# Side-chain substitutions in a nanobody against a T9SS sorting domain protein

The target was a T9SS type A sorting domain-containing protein from Bacteroidota.

Target sequence: MKRFLLIISFILLTALTSKGQSNREPSPDAVQRIMKFYPNPATTFIKAEFQKNFNAGYTLQIINFIGKQVYEAKNVNSSTTLDLSSYNRGVYIYQLKDPSGKVIESGKFQVSK

Starting nanobody (both chains numbered sequentially): QVQLVESGGGSVQAGGSLRLSCAASGYTISKYFIAWFRQAPGKGDERVAVIRPGGDYTNYADSVKGRFTISQDNAKNTVYLQMNSLKPEDTALYYCASFHEDAGDDGEVNWGQGTQVTVSS

Predicted structure:
């Protein structure tokens, strides 16, 4: 039990925590992601930035916690800053789609106000 | 203290079934959306399913529609994920999260620790 709890606490402490809350982080750095979203948690803006494999024709979609789409950029730029001032606090899921519509990467970010 | 604890993970052959449980303590789930997420190495996080308290709204990722069913038992303060017709690509750490839609508790997400599901071919 102690070692299990220490592992969980270590992971949670690296994810900019709120009091009494735990966060699940993505896989370790050995796994290369296509996009990085930062800051996370975000407040008024978030930057979505390709780390590799930028090509024309990719679509970035963002859905909210319950599954409704709140953002879409077809032919997304290599770097995009999203204004979050109209976003409710909560968890959002992004999906990067190739030109055929196949989801090639997904992840999450949190909006705190 | 609010907690979400997952259980029911394990190893199964492709085509098999598992039922995951997400048990809440320290609060009732009656005012919270509960969602299942999964994380596979190299694939990032995917929100698999979500249920509103009372069960009047559910939503599924396209990758699991028709195979997975989310449900709730308010008497046990627990949400379930029934996973049928499992495939190797379903192998992941499955974890649940709760979120109050109106953000009365500062809009914080409560995360579980996760339960591993491994599907062998």
């Amino acid at each position: 039990m102690k070692r299990f709890l220490l592992i969980i606490s270590f992971i949670l402490l690296t994810a900019l925590t709120s009091k009494g809350q735990s966060n699940r982080e993505p896989s370790p750095d050995a796994v290369q992601r296509i996009m990085k979203f930062y800051p996370n948690p975000a407040t008024t803006f978030i930057k979505a930035e390709f780390q590799k494999n930028f090509n024309a024709g990719y679509t970035l979609q963002i859905i909210n916690f319950i599954g409704k789409q709140v953002y879409e950029a077809k032919n997304v730029n290599s770097s995009t800053t999203l204004d979050l001032s109209s976003y409710n606090r909560g968890v959002y899921i992004y999906q990067l789609k190739d030109p055929s519509g196949k989801v090639i990467e997904s992840g999450k970010f949190q909006v705190s106000k | 203290q609010v907690q979400l604890v997952e259980s029911g993970g394990g190893s199964v052959q492709a085509g098999g079934s598992l039922r995951l449980s997400c048990a809440a303590s320290g609060y009732t789930i009656s005012k919270y959306f509960i969602a299942w997420f999964r994380q596979a190495p190299g694939k990032g996080d995917e929100r698999v399913a979500v249920i509103r308290p009372g069960g009047d709204y559910t939503n599924y990722a396209d990758s699991v529609k028709g195979r997975f069913t989310i449900s709730q038992d308010n008497a046990k303060n627990t949400v379930y994920l029934q996973m049928n017709s499992l495939k190797p690509e379903d192998t992941a750490l499955y974890y649940c999260a709760s979120f109050h839609e109106d953000a009365g508790d500062d809009g914080e997400v409560n995360w579980g620790q996760g339960t591993q599901v491994t599907v062998s071919s």

All structures and binding outcomes here were computed from predicted interfaces, not measured.

## Variant 1

The binder received leucine in place of Val50 and phenylalanine in place of Tyr57, both in CDR2. Val50 had packed against target Phe65 and Ile66, while Tyr57 touched Ile66 and hydrogen-bonded to its backbone. Predicted affinity was lower, and the starting sequence remained the parent. No reliable pose emerged, but removing the tyrosine hydroxyl or enlarging position 50 could have been responsible.

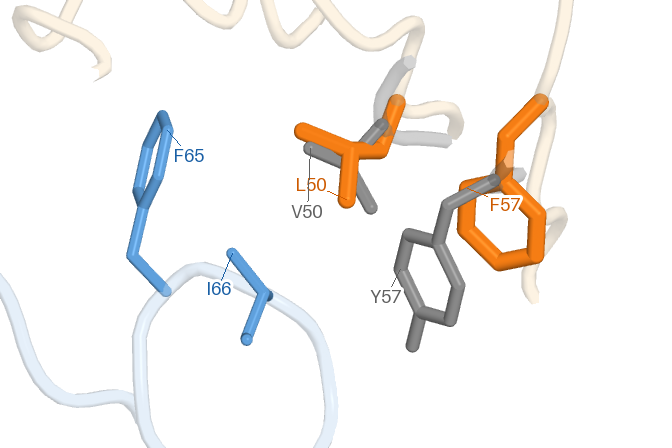
Leucine and phenylalanine (orange) in place of Val50 and Tyr57 (gray), beside target Phe65 and Ile66 (blue). Dashes in these pictures mark polar contacts in a single prediction; the text follows the consensus of the predictions, so the two can differ.

## Variant 2

Glutamate went in place of Asp102, a CDR3 residue without a consistent target contact. Predicted affinity was essentially unchanged, and the parent stayed. The pose was uncertain, though a conservative change away from the target would plausibly matter little.

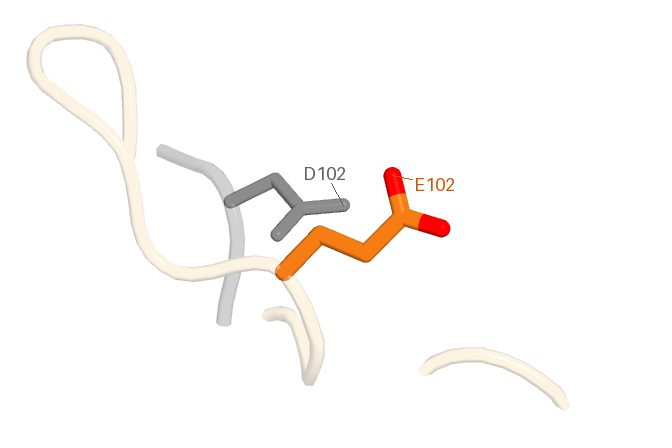
Glutamate in place of Asp102, with no target residue close enough to draw.

## Variant 3

Glutamine was put in place of CDR3 Phe99, which had rested against target Phe65, Arg89 and Gly90. Predicted affinity was higher, making this the parent sequence. Gln99 still touched Phe65 and added a hydrogen bond to the target's Val91 backbone, something a phenyl ring cannot supply and a possible source of the gain. Elsewhere, binder Phe37 reached target Ile93, while binder Tyr95 lost its hydrogen bond to target Lys108.

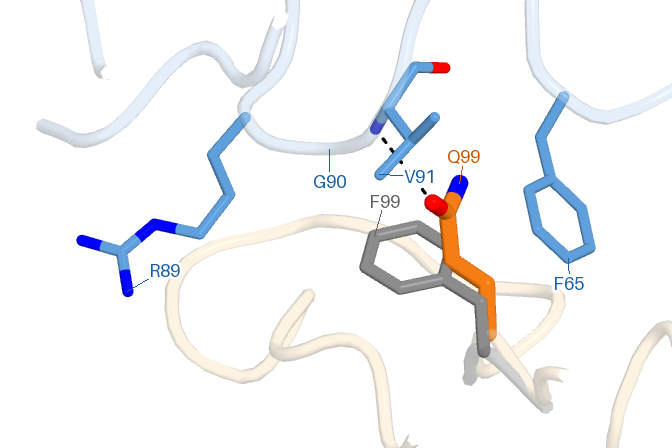
Glutamine in place of Phe99, with target Phe65, Arg89, Gly90 and Val91.

## Variant 4

This variant had tryptophan in place of Val50, arginine in place of Gln99 and glutamine in place of Asp105. The first two positions had flanked target Phe65, and the backbone of Asp105, in CDR3, had hydrogen-bonded to target Arg89. Predicted affinity was far lower, so all three were dropped. With no dependable pose, crowding around Phe65 was only a possible explanation.

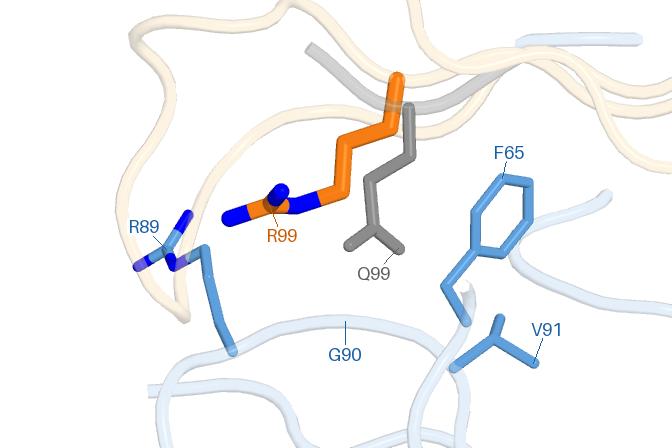
Arginine in place of Gln99, overlaid on the earlier pose with target Phe65, Arg89, Gly90 and Val91.

## Variant 5

Methionine was tried in place of Gln99, the partner of target Phe65 and the Val91 backbone. Predicted affinity barely moved, and glutamine stayed. Met99 touched Phe65 in a shifted pose without the hydrogen bond, suggesting that a flexible, uncharged chain could compensate through packing.

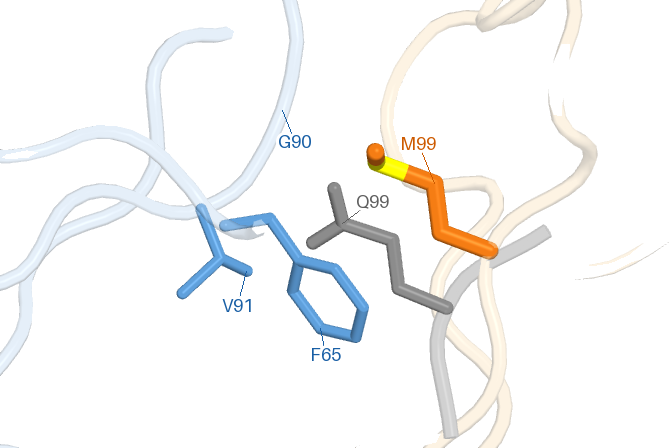
Methionine in place of Gln99, near target Phe65, Gly90 and Val91.

## Variant 6

Serine in place of Asp56, a CDR2 residue with no regular target partner, accompanied phenylalanine in place of Gln99, which had bonded to target Val91. The pair gave lower predicted affinity and was discarded. The pose was unreliable, but the result agreed with the earlier preference for glutamine over phenylalanine.

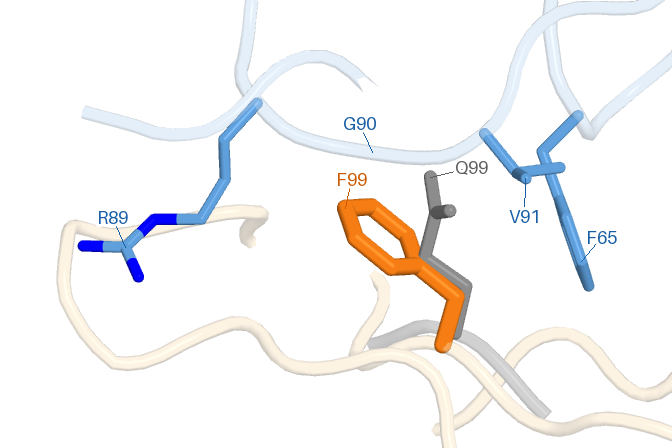
Phenylalanine in place of Gln99, with target Phe65, Arg89, Gly90 and Val91.

## Variant 7

The substitutions were leucine in place of CDR1 Phe33, which had packed on target Phe65 and Ile66, and tyrosine in place of Asp105, whose backbone had bonded to target Arg89. Predicted affinity came out higher, and both entered the parent sequence.

Leu33 preserved the packing with less bulk, whereas Tyr105 only grazed Arg89. Binder Asp106 formed a salt bridge with that arginine, binder Gln99 reached target Gly90, and binder Tyr95 again bonded to target Lys108. These neighbouring gains may have helped, but neither substitution could be credited alone.

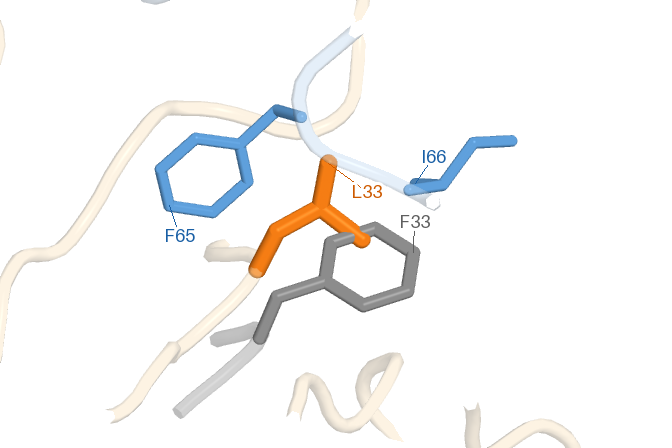
Leucine in place of Phe33, against target Phe65 and Ile66.

## Variant 8

Valine went in place of Ile34, a CDR1 residue that only brushed target Phe65. With predicted affinity about level, the parent was retained. Val34 was equally peripheral, which probably explained the indifference despite some added framework packing on target Gly107 and Lys108.

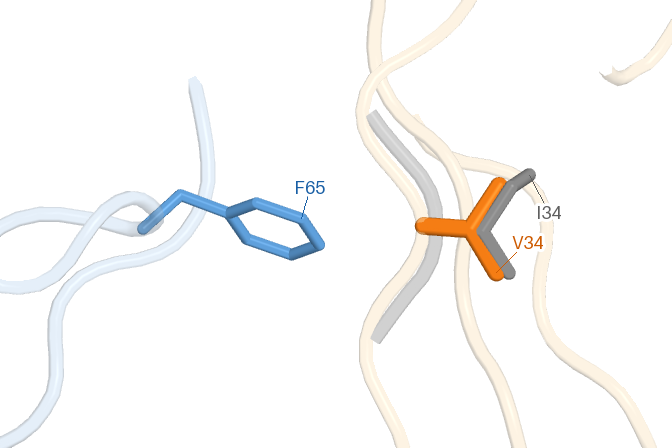
Valine in place of Ile34 near target Phe65, with the old binder overlaid on the new pose.

## Variant 9

Phenylalanine in place of CDR1 Ala35 came with glutamine in place of CDR3 Gly104. The alanine had packed on target Phe65, and the glycine had skimmed target Arg89. Predicted affinity was much lower, and neither was kept. No trustworthy pose was found; the ring may have occupied space needed by Phe65, or the loop may have needed glycine's flexibility.

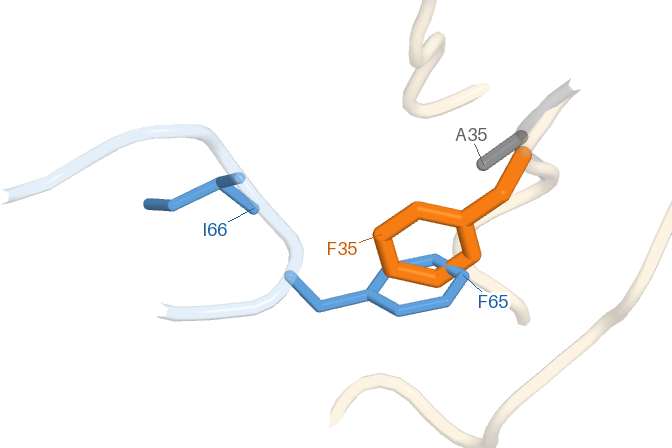
Phenylalanine in place of Ala35, overlaid on the earlier pose with target Phe65 and Ile66.

## Variant 10

The binder took lysine in place of Arg52, glutamate in place of Asp102 and leucine in place of Glu108. Arg52, in CDR2, had only just reached target Ile66, and the two CDR3 acids had no persistent contacts. Higher predicted affinity made this the parent sequence.

Lys52 packed on Ile66, perhaps through the hydrocarbon part of its chain. Glu102 and Leu108 made no stable contact, and binder Asp106 lost its salt bridge to target Arg89. The contacts did not settle which substitution mattered.

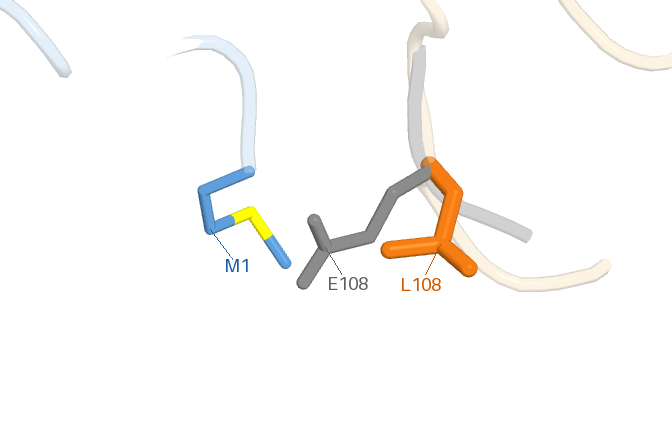
Leucine in place of Glu108 with target Met1, the old binder overlaid on the new pose.

## Variant 11

Asparagine was placed in CDR3 in place of Ala103, which had lain against target Asn88. Predicted affinity stayed about the same, so alanine remained. Asn103 kept the packing and added a hydrogen bond to Asn88, while binder Asp45 stopped packing on target Lys108. That loss, or the cost of stripping water from an amide, may have offset the bond.

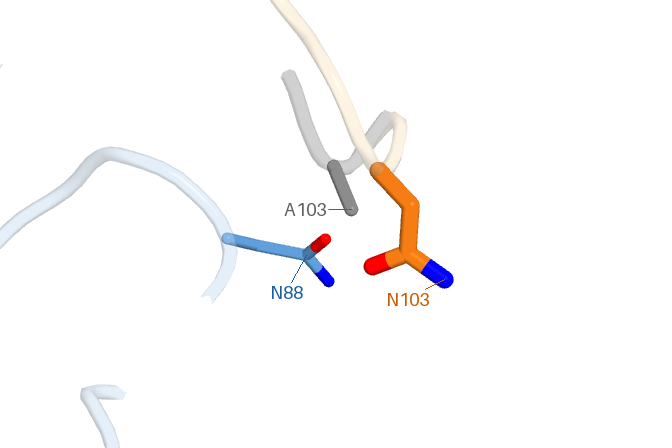
Asparagine in place of Ala103 beside target Asn88, with the old binder overlaid on the new pose.

## Variant 12

Tyrosine was introduced in place of Val50, which had touched target Phe65 and Ile66. The result was a far lower predicted affinity, and valine stayed. Tyr50 reached only Ile66 in a displaced pose. Binder Arg47 and Tyr57 lost their hydrogen bonds to the backbones of Phe65 and Ile66, respectively. The ring was probably too large to let this target loop seat, and new CDR3 contacts did not compensate.

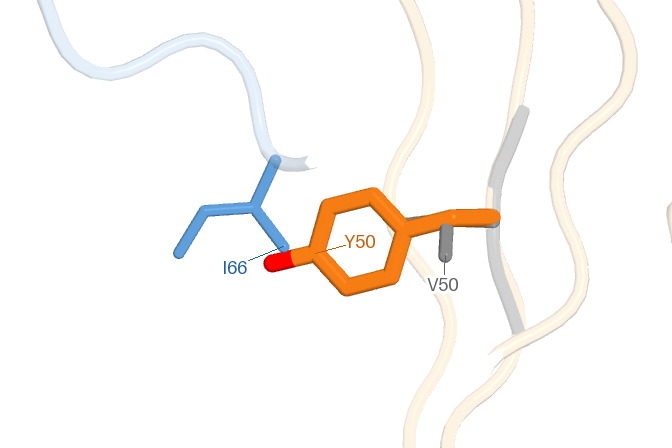
Tyrosine in place of Val50 near target Ile66, with the old binder overlaid on the new pose.

## Variant 13

Tyrosine in place of Ile34, methionine in place of Val50 and valine in place of Gln99 were combined. Ile34 had grazed target Phe65, the other two had packed on it, and Gln99 had also bonded to target Val91. Predicted affinity was much lower, leaving the parent unchanged.

The pose moved: Tyr34 remained marginal, Met50 lost Phe65, and Val99 lacked the hydrogen bond. Binder Leu33 and Tyr57 also released target Ile66. The fit around this loop seemed disrupted, though no single cause was isolated.

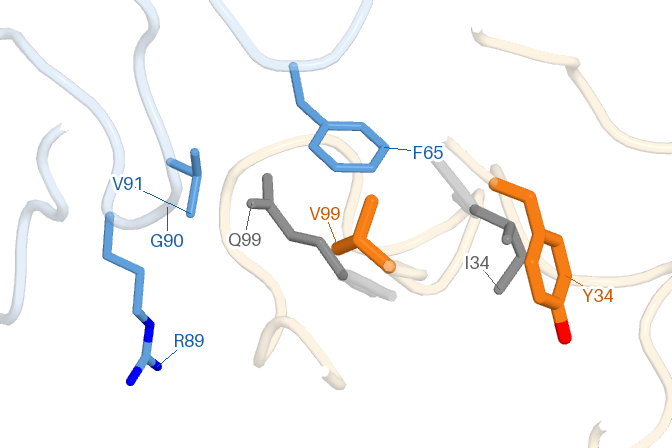
Valine in place of Gln99 and tyrosine in place of Ile34, with target Phe65, Arg89, Gly90 and Val91.

## Variant 14

Lysine went in place of Gln99, which had contacted target Phe65, Gly90 and Val91. Predicted affinity was far lower, and the substitution was dropped. In an altered pose, Lys99 retained only Phe65. Since methionine had been tolerated without the hydrogen bond, the likelier problem was a positive charge, partly buried and close to target Arg89.

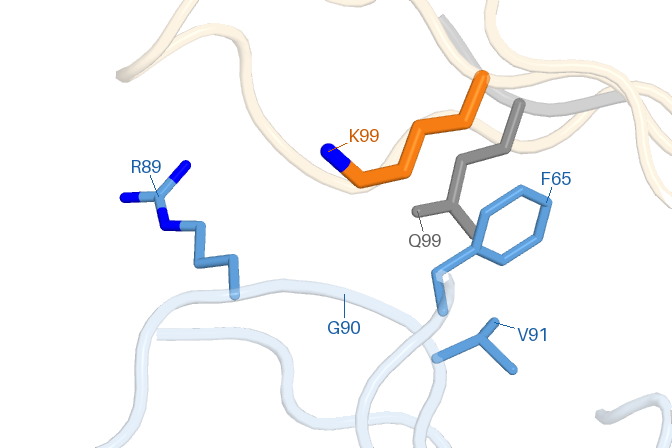
Lysine in place of Gln99, with target Phe65, Arg89, Gly90 and Val91.

## Variant 15

Glutamine was tried in place of Leu33, which had packed on target Phe65 and Ile66. Predicted affinity was higher, and this became the parent sequence. Gln33 kept both contacts, so its own packing did not explain the gain. CDR3 may have settled more favorably: the backbones of binder Ala103 and Tyr105 now hydrogen-bonded to target Arg89, and binder Leu108 packed against it. Binder Arg47, however, lost a bond to the Ile66 backbone.

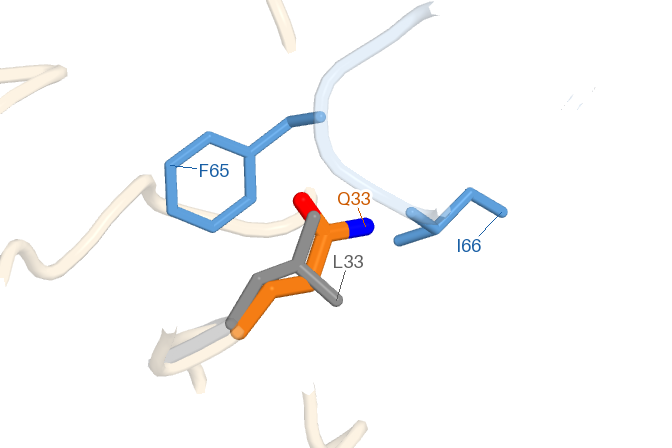
Glutamine in place of Leu33 beside target Phe65 and Ile66, with the old binder overlaid on the new pose.

## Variant 16

Histidine was put in place of CDR3 Val109, which had rested on target Val91. Because predicted affinity was lower, valine stayed. His109 touched target Gly90 and Gln110 as well as Val91. Binder Asp106 regained its salt bridge to target Arg89, but binder Ala103 lost its backbone bond there. Despite broader contact, the polar ring perhaps suited Val91 less well.

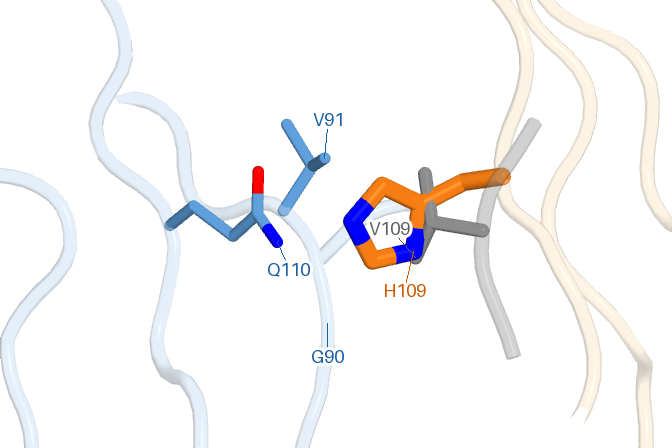
Histidine in place of Val109, with target Gly90, Val91 and Gln110.

## Variant 17

Phenylalanine in place of Gln33 was paired with leucine in place of Gln99. Both glutamines had packed on target Phe65, with Gln33 also touching Ile66 and Gln99 contacting Gly90 and Val91. A much lower predicted affinity ruled out the pair.

Phe33 kept its position's contacts, but Leu99 held only Phe65. The pose shifted, separating binder Val50 from Phe65 and costing framework contacts with target Asp29 and Lys108. Shape apparently mattered more than added hydrophobicity.

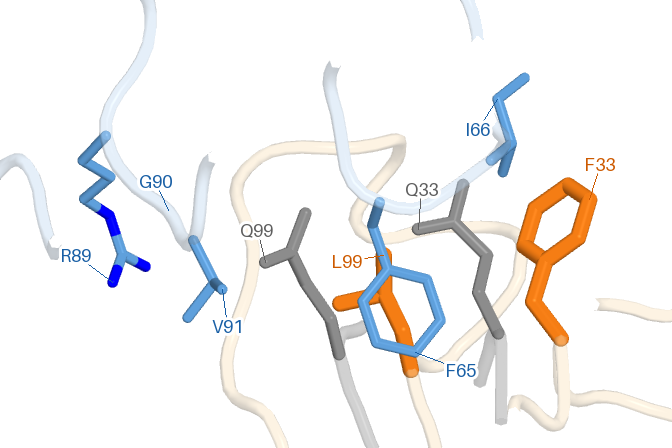
Leucine in place of Gln99 and phenylalanine in place of Gln33, with target Phe65, Ile66, Arg89, Gly90 and Val91.

## Variant 18

Methionine in place of Ala35, which had packed on target Phe65, came with tryptophan in place of Gly104, at the fringe of target Arg89. Predicted affinity was far lower, and the parent stood. No convincing pose was obtained. As in variant 9, both small residues had been enlarged together, so either might have caused crowding.

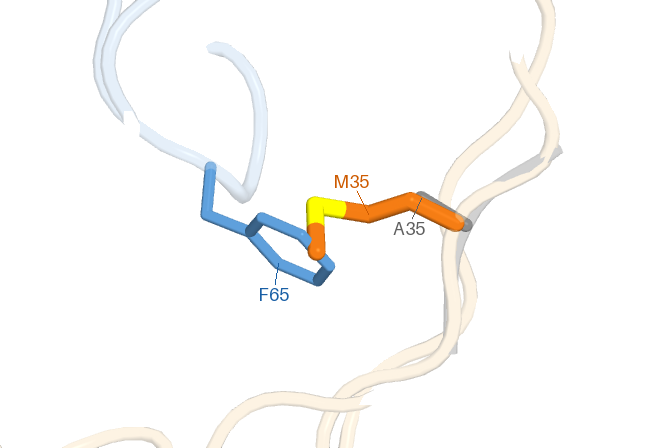
Methionine in place of Ala35, overlaid on the earlier pose with target Phe65.

## What the predictions favored

Variant 15 was the best design, with a confidently modelled interface and far higher predicted affinity than the start. It carried Gln33, Lys52, Gln99, Glu102, Tyr105 and Leu108.

Final sequence: QVQLVESGGGSVQAGGSLRLSCAASGYTISKYQIAWFRQAPGKGDERVAVIKPGGDYTNYADSVKGRFTISQDNAKNTVYLQMNSLKPEDTALYYCASQHEEAGYDGLVNWGQGTQVTVSS

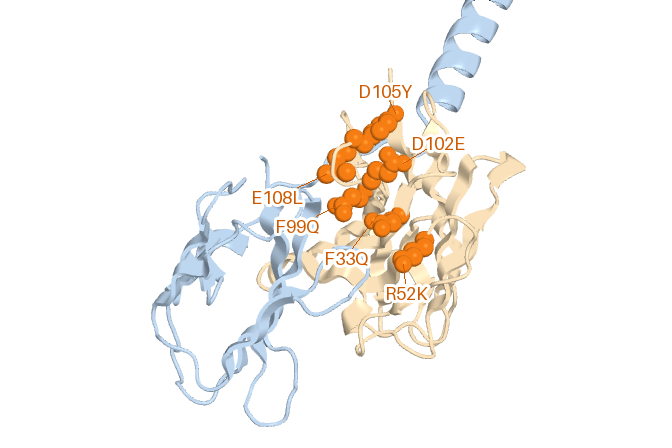
The final complex, with the target pale blue, the binder pale orange and side chains differing from the start as orange spheres.

The modelled interface centered on target Phe65 and Ile66. Around them, the predictions favored compact binder residues, Ala35 and Val50, with glutamine at 33 and packing from Phe37 and Lys52. Binder Arg47 and Tyr57 supplied hydrogen bonds to that loop's backbone. Position 99 favored an unbranched, uncharged chain: glutamine reached the target's Val91 backbone, and methionine did about as well when tried.

Binder Val109 and Trp111 covered target Val91, while the CDR3 backbone and Leu108 engaged target Arg89. In the framework, Asp45 formed salt bridges with target Arg33 and Lys108, and Tyr95 bonded to Lys108, although these framework positions were never varied.

The predictions argued against bulk at binder position 50, positive charge at 99, histidine at 109, and enlarging 35 and 104 together. They favored a close fit around target Phe65 and Ile66, with the surrounding backbone hydrogen bonds preserved, over larger side chains or extra contacts alone.